# Side-chain replacements in a minibinder against a DUF6892 domain-containing protein

An acidic surface is difficult to bind, because carboxylates give up their water reluctantly unless a partner offers charges or hydrogen bonds in return. The site on this target, a DUF6892 domain-containing protein from Streptomycetaceae, posed that problem with a complication: its aspartate-rich loops lay alongside arginines, a tryptophan and a leucine.

Target sequence: MTAFRDFNFKLLVVEQLMYWDKTLTPEFSLREHMRARGVEDLDAYVEEKELEYTVLDEARAYFEALEIPAELLATVEELTFDGGHQAFMECAPVWDGEDDLFDVRSLDDLDLLPNLKLFTGARELTLTIPDAVEVLEARGIATR

Starting minibinder, 63 residues: MDEKEKFRNYVERKAELAEKYPEVFLEVLAEARKGRYANMLLMIEDPEKFSPPIRAFIKELAR

The two are predicted to dock like this:
């Protein structure tokens, strides 16, 4: 089974496959997911539970349990890192990119992506992984 | 231009500028974190806090 070691790296793959390519289905919406669980007003829920700037447990559970077939992983030729990803907003509905919540902390999961050729936003990773560009390029992955 | 396309263009432009000015980009990123800016484009609203290279970077990114 394909198991990701870094949750935030998995979200980059989810962004590409689910929200950009739309080949990983169904599309996850935190608002709809919570509504199905009896939370009609997600904004009120977040405020009441003081969950601002956090990944909601329901979203973490969903994406951690999400199986991504090796066939789809093999289709990933590009990844992008940016704080504005939809996958991040579907995990932390009140978050604005100003901290390290979604920083990628390990590139070990590159082993799951045999056809990755380009990583855009690689230099944004260097606050947390100082040699991220070197690691990617050593594996033959172009960086921007 | 729809919002998804605008986002992709922004990310591509940021990546191009970071490649051209890698040392300036690291300073911009660190300053954005230090100042708790939700988006590095917001740094343009506090121009007196930042060096001319940082301001130029953000101005170019904002185009």
């Amino acid at each position: 089974m394909t198991a990701f070691r870094d949750f935030n790296f998995k979200l980059l793959v989810v962004e590409q496959l689910m929200y950009w390519d739309k080949t990983l289905t169904p599309e996850f919406s935190l608002r709809e997911h919570m509504r199905a669980r009896g939370v009609e007003d997600l904004d009120a829920y977040v405020e009441e539970k003081e969950l601002e700037y956090t990944v909601l447990d329901e979203a973490r559970a969903y994406f951690e349990a999400l199986e991504i077939p090796a066939e789809l992983l093999a289709t990933v030729e590009e990844l992008t890192f940016d704080g504005g990803h939809q996958a991040f907003m579907e995990c932390a509905p009140v978050w604005d990119g100003e901290d390290d919540l979604f920083d990628v902390r390990s590139l070990d999961d590159l082993d799951l992506l045999p056809n990755l050729k380009l990583f855009t936003g690689a230099r944004e990773l260097t606050l947390t992984i100082p040699d991220a560009v070197e690691v990617l390029e050593a594996r033959g992955i172009a960086t921007r | 231009m729809d919002e998804k396309e605008k986002f992709r263009n922004y990310v591509e432009r940021k990546a191009e500028l970071a490649e051209k000015y890698p040392e300036v980009f690291l300073e911009v990123l660190a300053e954005a974190r230090k100042g708790r800016y939700a988006n590095m484009l917001l740094m343009i609203e506090d121009p007196e806090k930042f060096s001319p290279p940082i301001r130029a970077f953000i101005k170019e990114l904002a185009r």

Every structure here was predicted, and every binding outcome was computed from those models rather than measured. Each trial modified the current lead, meaning the best design up to that point.

## Trial 1: R8K/E12D/E19D

Predicted affinity after R8K/E12D/E19D stood about level with that of the current lead, the starting design. All three replacements lay in the binder's first helix and preserved charge. K8 rested on target W20 as arginine had, D12 kept the salt bridge to target R144, and D19 turned a packing contact with target R123 into a salt bridge. Binder K14 stopped packing against target E124. Shorter side chains seemed tolerable here, but the set was not kept.

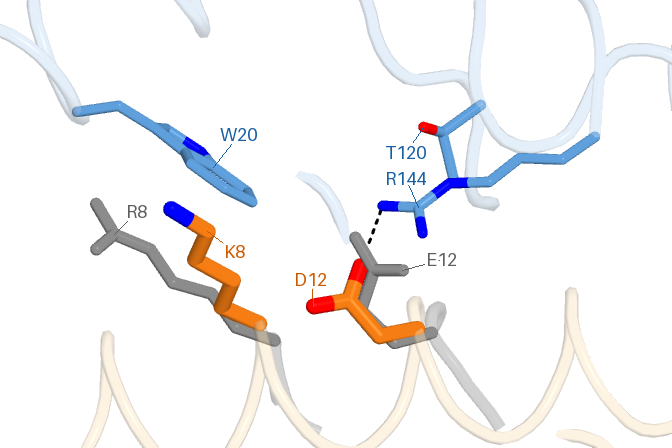
R8K and E12D near target W20, T120 and R144, with old side chains in gray, new ones in orange and target residues in blue. Each close-up shows one of several predicted models, with close polar atoms joined by dashes; some don't hold up in repeat predictions, and the text doesn't count them.

## Trial 2: R8K

The R8K variant was essentially no different from the current lead in predicted binding. Either side chain lay against target W20, suggesting that this contact did not require arginine's guanidinium group. Elsewhere, binder R33 lost its packing against target D99. The starting design remained the lead.

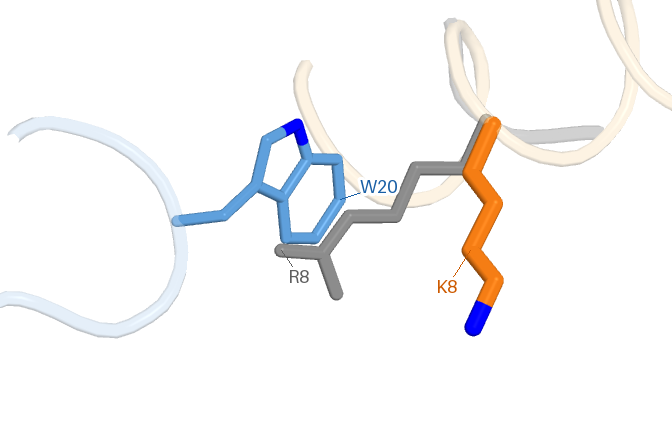
R8K beside target W20.

## Trial 3: A18Y/F25Q/R33H

With A18Y/F25Q/R33H installed, the design was predicted to be a far inferior binder. In the lead, binder A18 had touched target R123, while F25, on the second helix, had covered target R123 and E124. Binder R33 had run along target E98, D99, D100 and L127 and paired with D103. The variant could not be placed reliably and was dropped. Losing a long cation among those acids was a plausible cause, although the other replacements may have mattered as much.

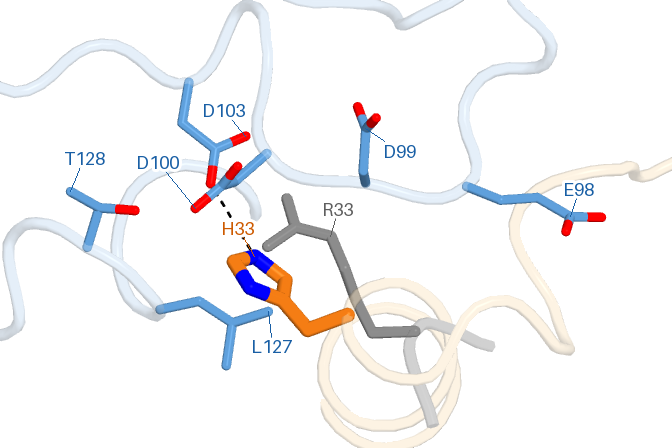
R33H with target E98, D99, D100, D103 and L127.

## Trial 4: A38P

The A38P variant was modelled as about as good a binder as the current lead. Proline sat against target D96 just as alanine had. This binder loop apparently accepted a more restricted backbone without profiting from it, and alanine stayed.

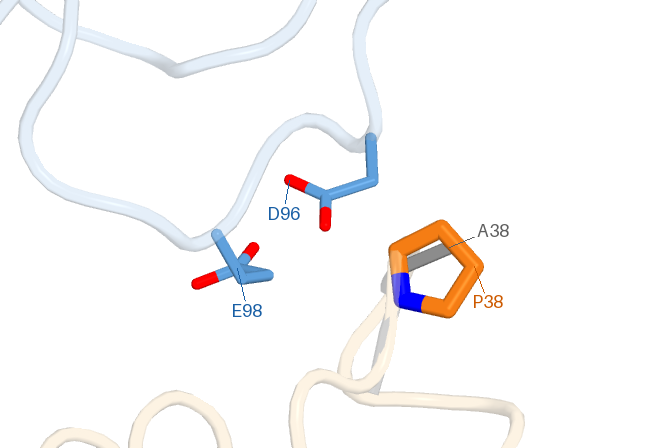
A38P near target D96 and E98.

## Trial 5: F7L/R8L/K14G

Computed binding after F7L/R8L/K14G was far worse than that of the current lead. On the binder's first helix, F7 had nestled among target W20, D82, G84 and H85, R8 had leaned on W20, and K14 had formed salt bridges with target D82 and E124. No dependable complex emerged, and the set was discarded. It removed an aromatic ring and positive charge while putting glycine into a helix, any of which could have been costly.

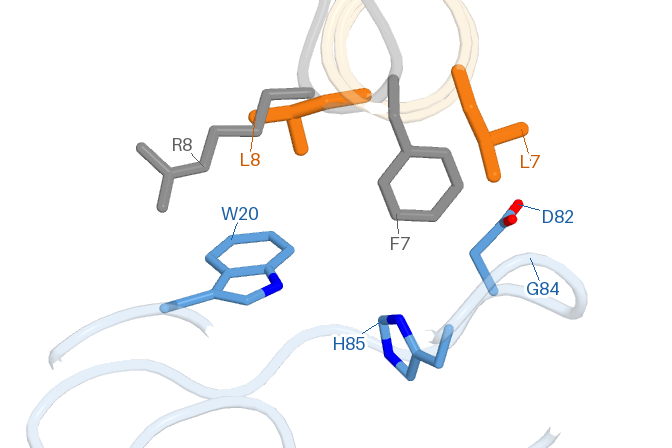
F7L and R8L laid onto the earlier design's pose, with target W20, D82, G84 and H85.

## Trial 6: V11M/E19Q/R33M

V11M/E19Q/R33M was predicted to render the binder far less potent than the current lead. Binder V11 had contacted target D82, and binder E19 had contacted target R123. Methionine at binder position 33 offered much of arginine's length but no charge to pair with target D103, which may explain part of the loss. The variant's position on the target was too uncertain to confirm this, and the lead was unchanged.

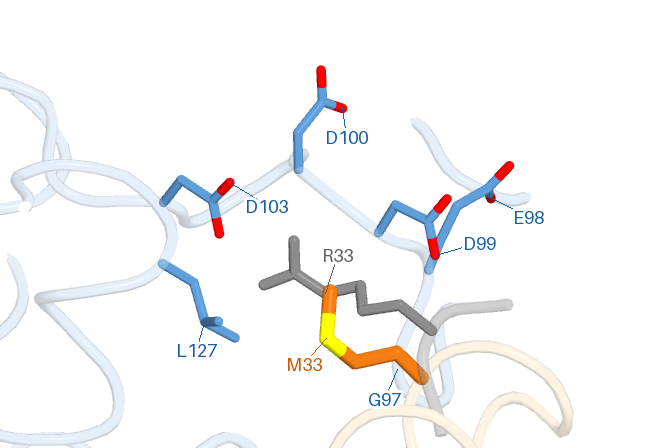
R33M among target G97, E98, D99, D100, D103 and L127.

## Trial 7: A15N/L29K/Y37T

Modelled affinity after A15N/L29K/Y37T stood below that of the current lead. Binder A15 had sat against target R144, binder L29 against target E124 and L127, and binder loop residue Y37 had only grazed target E98. The new contacts could not be trusted. Polar groups may have fitted poorly where alanine and leucine had supplied nonpolar surface. None of the replacements was retained.

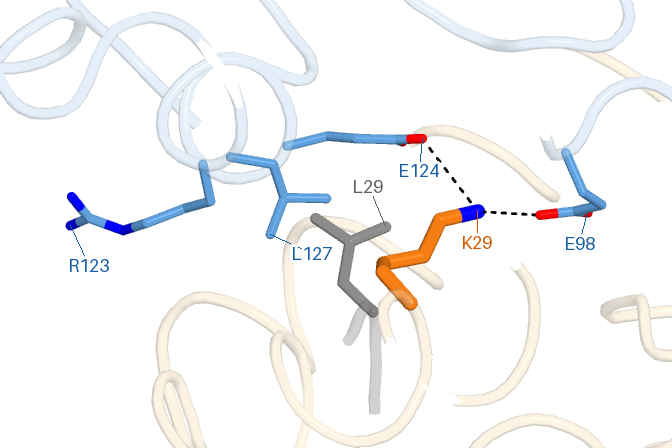
L29K with target E98, R123, E124 and L127.

## Trial 8: Y10E/K14R/Y37F

The Y10E/K14R/Y37F variant was predicted to be a much weaker binder than the current lead. Binder Y10 and Y37 had merely brushed target D82 and E98, respectively, whereas binder K14 had bridged target D82 and E124. Glutamate near target D82 could have been repelled, and arginine might not have fitted the lysine's place despite sharing its charge. With no settled binding mode, both ideas remained conjecture, and the set was left behind.

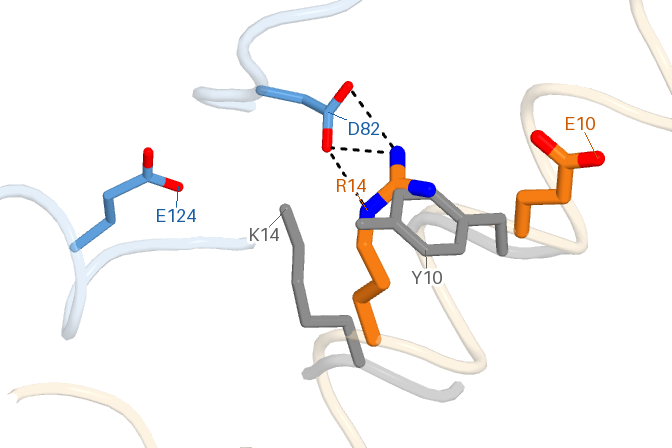
K14R and Y10E near target D82 and E124.

## Trial 9: F7K/F25W/L26T

With F7K/F25W/L26T installed, the design was expected to be an inferior binder. The binder lost the F7 ring beside target W20 and H85 and acquired a larger ring where F25 had met target R123 and E124. Its L26 had been only marginally in touch with target R123 and T126. The aromatic positions therefore seemed the likelier causes, but the model gave no firm placement. The lead stood.

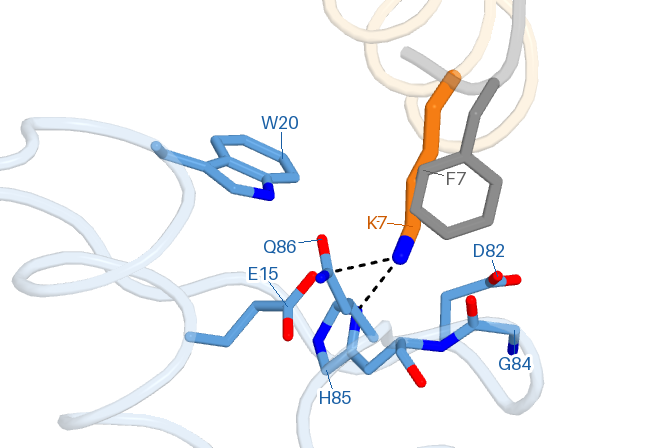
F7K with target E15, W20, D82, G84 and H85.

## Trial 10: K14Y/E19W/R36H

The K14Y/E19W/R36H variant was computed to be a far worse binder than the current lead. It removed the charges that had linked binder K14 to target D82 and E124, and binder R36 to target E98. It also put a bulky indole where binder E19 had met target R123. No credible arrangement was found, so this trial alone could not apportion the loss, and the combination was dropped.

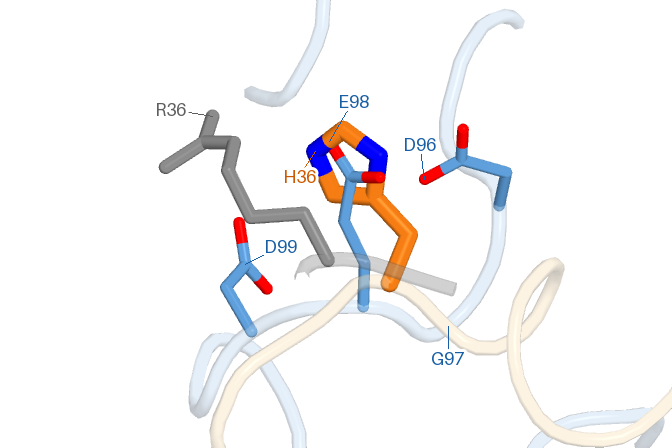
R36H laid onto the earlier design's pose, with target D96, G97, E98 and D99.

## Trial 11: R36H

Predicted binding after R36H alone was better than that of the current lead. In the binder's loop, arginine had packed and paired with target E98, which histidine scarcely reached. Elsewhere, binder E16 gained a salt bridge to target R144, while binder K4 came close to the similarly charged target K22. These contacts did not clearly explain the gain. The result did point to K14Y, E19W or both as the source of the preceding loss. R36H was carried forward.

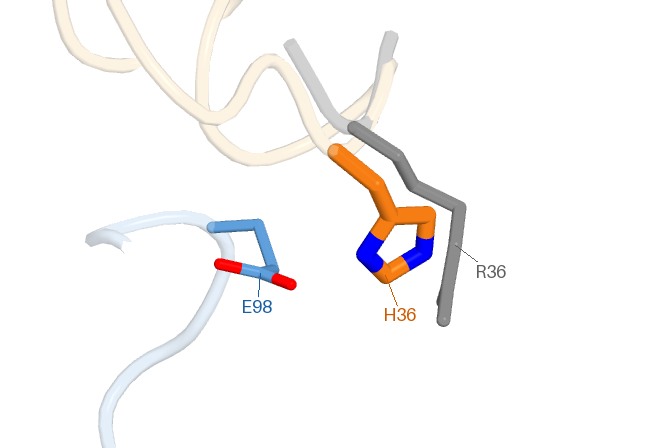
R36H beside target E98.

## Trial 12: V11L

V11L was predicted to make the binder less potent than the current lead, which now carried H36. Leucine kept valine's contact with target D82 and also reached target T80. Binder R33 and A38 gained hydrogen bonds to the target backbone at D99 and D96, respectively. However, binder K14 and E19 stopped packing against target E124 and R123, and binder E16 lost its salt bridge to target R144. The larger side chain may have nudged the first helix out of its seat. Valine was kept.

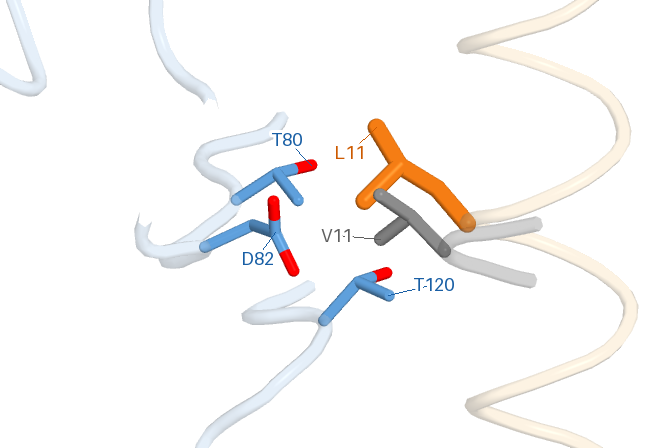
V11L with target T80, D82 and T120.

## Trial 13: K4L/F7Y/R8K

Computed affinity after K4L/F7Y/R8K stood above that of the current lead. Binder Y7 preserved the ring's packing among target W20, D82, G84 and H85, and added hydrogen bonds to D82 and to both the side chain and backbone of H85. Binder L4 lay against target W20, replacing a lysine that had been near target K22, and binder K8 stayed on W20. Binder A38 also gained a backbone hydrogen bond with target D96.

The binder's K14, E16 and E19 lost the same contacts as under V11L, so those losses alone could not explain that earlier result. Satisfying polar groups around the ring and easing charge repulsion were both plausible benefits, but neither F7Y nor K4L was tested alone. All three replacements entered the lead.

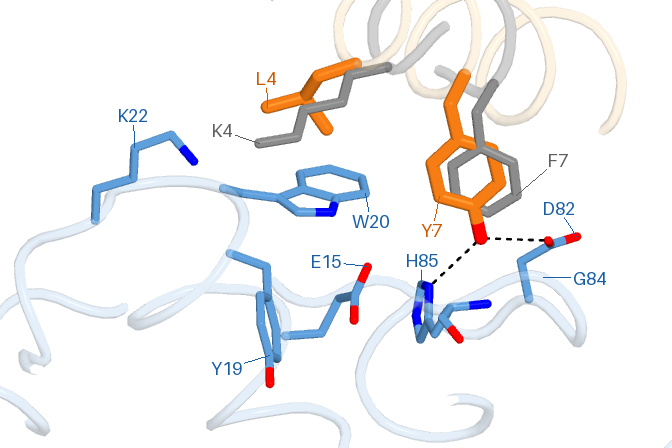
F7Y and K4L with target W20, K22, D82, G84 and H85.

## Trial 14: K14Y

The K14Y variant was modelled as a much weaker binder than the current lead. Lysine had formed salt bridges with target D82 and E124, and with tyrosine there the binder no longer found a well-defined position. This single replacement isolated the importance of K14, probably because a neutral ring could not compensate the neighbouring carboxylates. It also offered a likely explanation for trial 10. Lysine stayed.

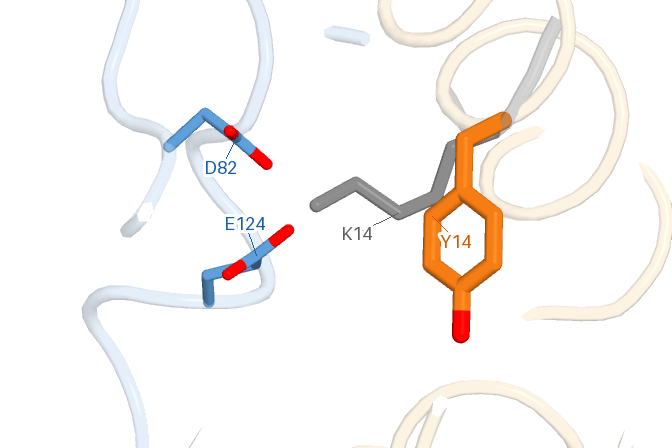
K14Y laid onto the earlier design's pose, with target D82 and E124.

## Trial 15: E19D/A30K/A38V

With E19D/A30K/A38V installed, the design was predicted to be a superior binder. Binder D19 formed a salt bridge with target R123, which glutamate had hardly touched. Binder K30 reached target L127, where alanine had made no lasting contact. In the loop, binder V38 retained the packing and backbone hydrogen bond with target D96 and extended onto target G83 and G97, perhaps because glycines leave room for a branched side chain.

Binder P22 and L26 also settled against target R123 and L127, respectively. No single replacement could be credited, and the D19 salt bridge had appeared in trial 1 without a net gain. The whole set was carried forward.

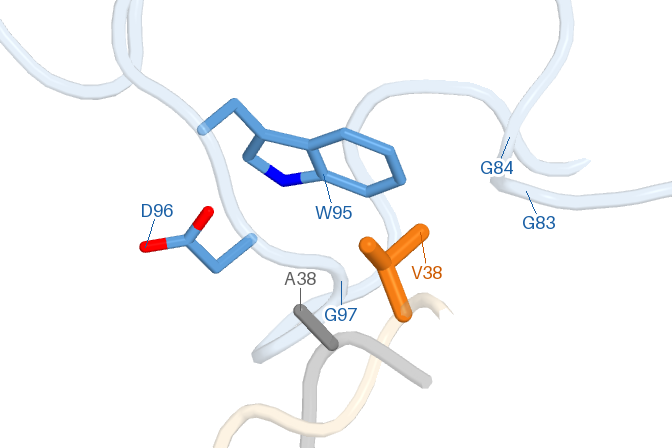
A38V with target G83, G84, W95, D96 and G97.

## Trial 16: P22K/R33Y/V38H

The P22K/R33Y/V38H variant was predicted to be a far worse binder than the current lead. Binder R33 had paired with target D103 and lain along target E98 and L127, and tyrosine could not supply its charge. Lysine at binder position 22 risked repelling target R123, which proline had touched. Histidine may have crowded the space that binder V38 had filled by target G83, D96 and G97. The complex was too uncertain to separate these possibilities, and the set was rejected.

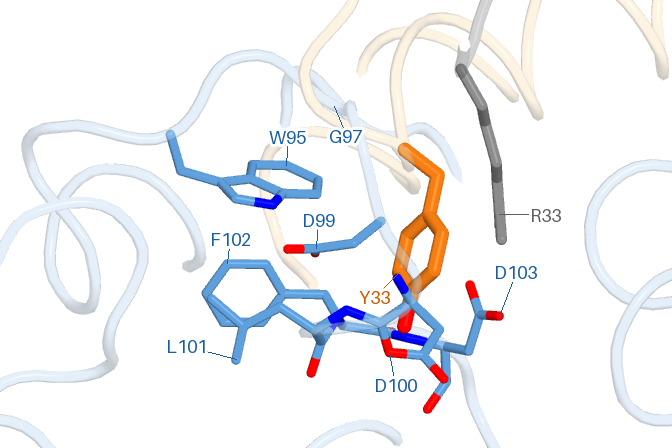
R33Y laid onto the earlier design's pose, with target W95, G97, D99, D100 and D103.

## Trial 17: K8I/F25H/L29K

Modelled binding after K8I/F25H/L29K was far worse than that of the current lead. Binder I8 still met target W20, while binder H25 kept the contact with target E124 but lost R123. Binder K29 preserved leucine's packing partners and added salt bridges to target E98 and E124. Elsewhere, binder A32 and R33 gained packing against target E98 and D100, but binder V11, E12 and V38 lost it against target T80, R144 and G83, respectively.

The new salt bridges may not have repaid the cost of burying polar groups in place of phenylalanine and leucine. That reading fitted the earlier set containing L29K, although the replacement was never isolated. The lead was retained.

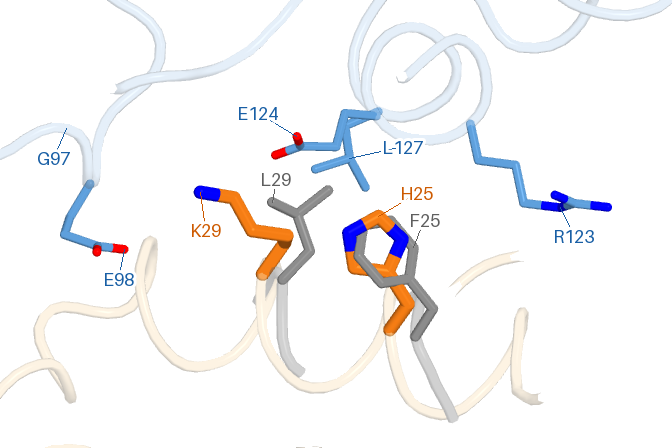
L29K and F25H with target G97, E98, R123, E124 and L127.

## The final design

The best design was that of trial 15, carrying K4L/F7Y/R8K/E19D/A30K/R36H/A38V. It was predicted to bind far better than the start, with a confidently modelled interface.

Final sequence: MDELEKYKNYVERKAELADKYPEVFLEVLKEARKGHYVNMLLMIEDPEKFSPPIRAFIKELAR

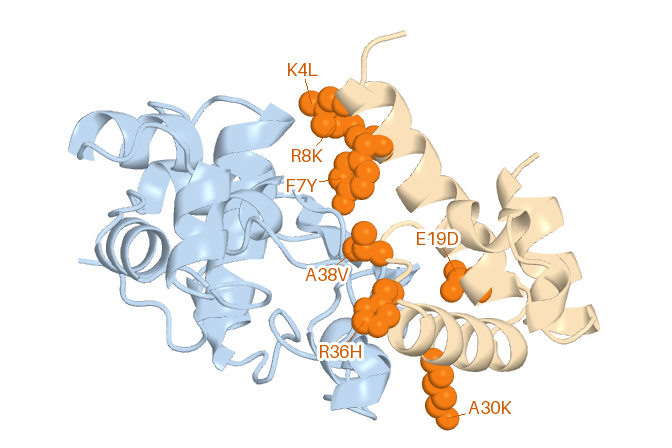
The whole final complex, with the target in pale blue, the binder in pale orange and side chains that differ from the start as orange spheres.

## What this target wants from a binder

The predictions favored well-placed cations facing the acidic surface: binder K14 between target D82 and E124, and binder R33 paired with target D103. The evidence for K14 included a single replacement. R33 was only changed in combinations, all of which fared far worse.

Around target W20, the favored binder combination was L4, Y7 and K8, with the tyrosine both packing and hydrogen bonding at target D82 and H85. Lysine and arginine served about equally at binder position 8. The binder's acidic E12 and D19 met target R144 and R123, while its nonpolar F25, L26 and L29, together with K30, covered the target helix bearing R123, E124 and L127. In the binder's loop, histidine was preferred to arginine at position 36, and valine at 38 belonged to a favored set, fitting against target G83, D96 and G97.

The predictions argued against removing the charge at binder position 14 or 33, enlarging V11 and, on the evidence of combined replacements, giving up the ring at position 7 or making F25 and L29 polar. They did not reliably reward extra salt bridges, and instead favored a few well-fitted charges surrounded by close nonpolar packing.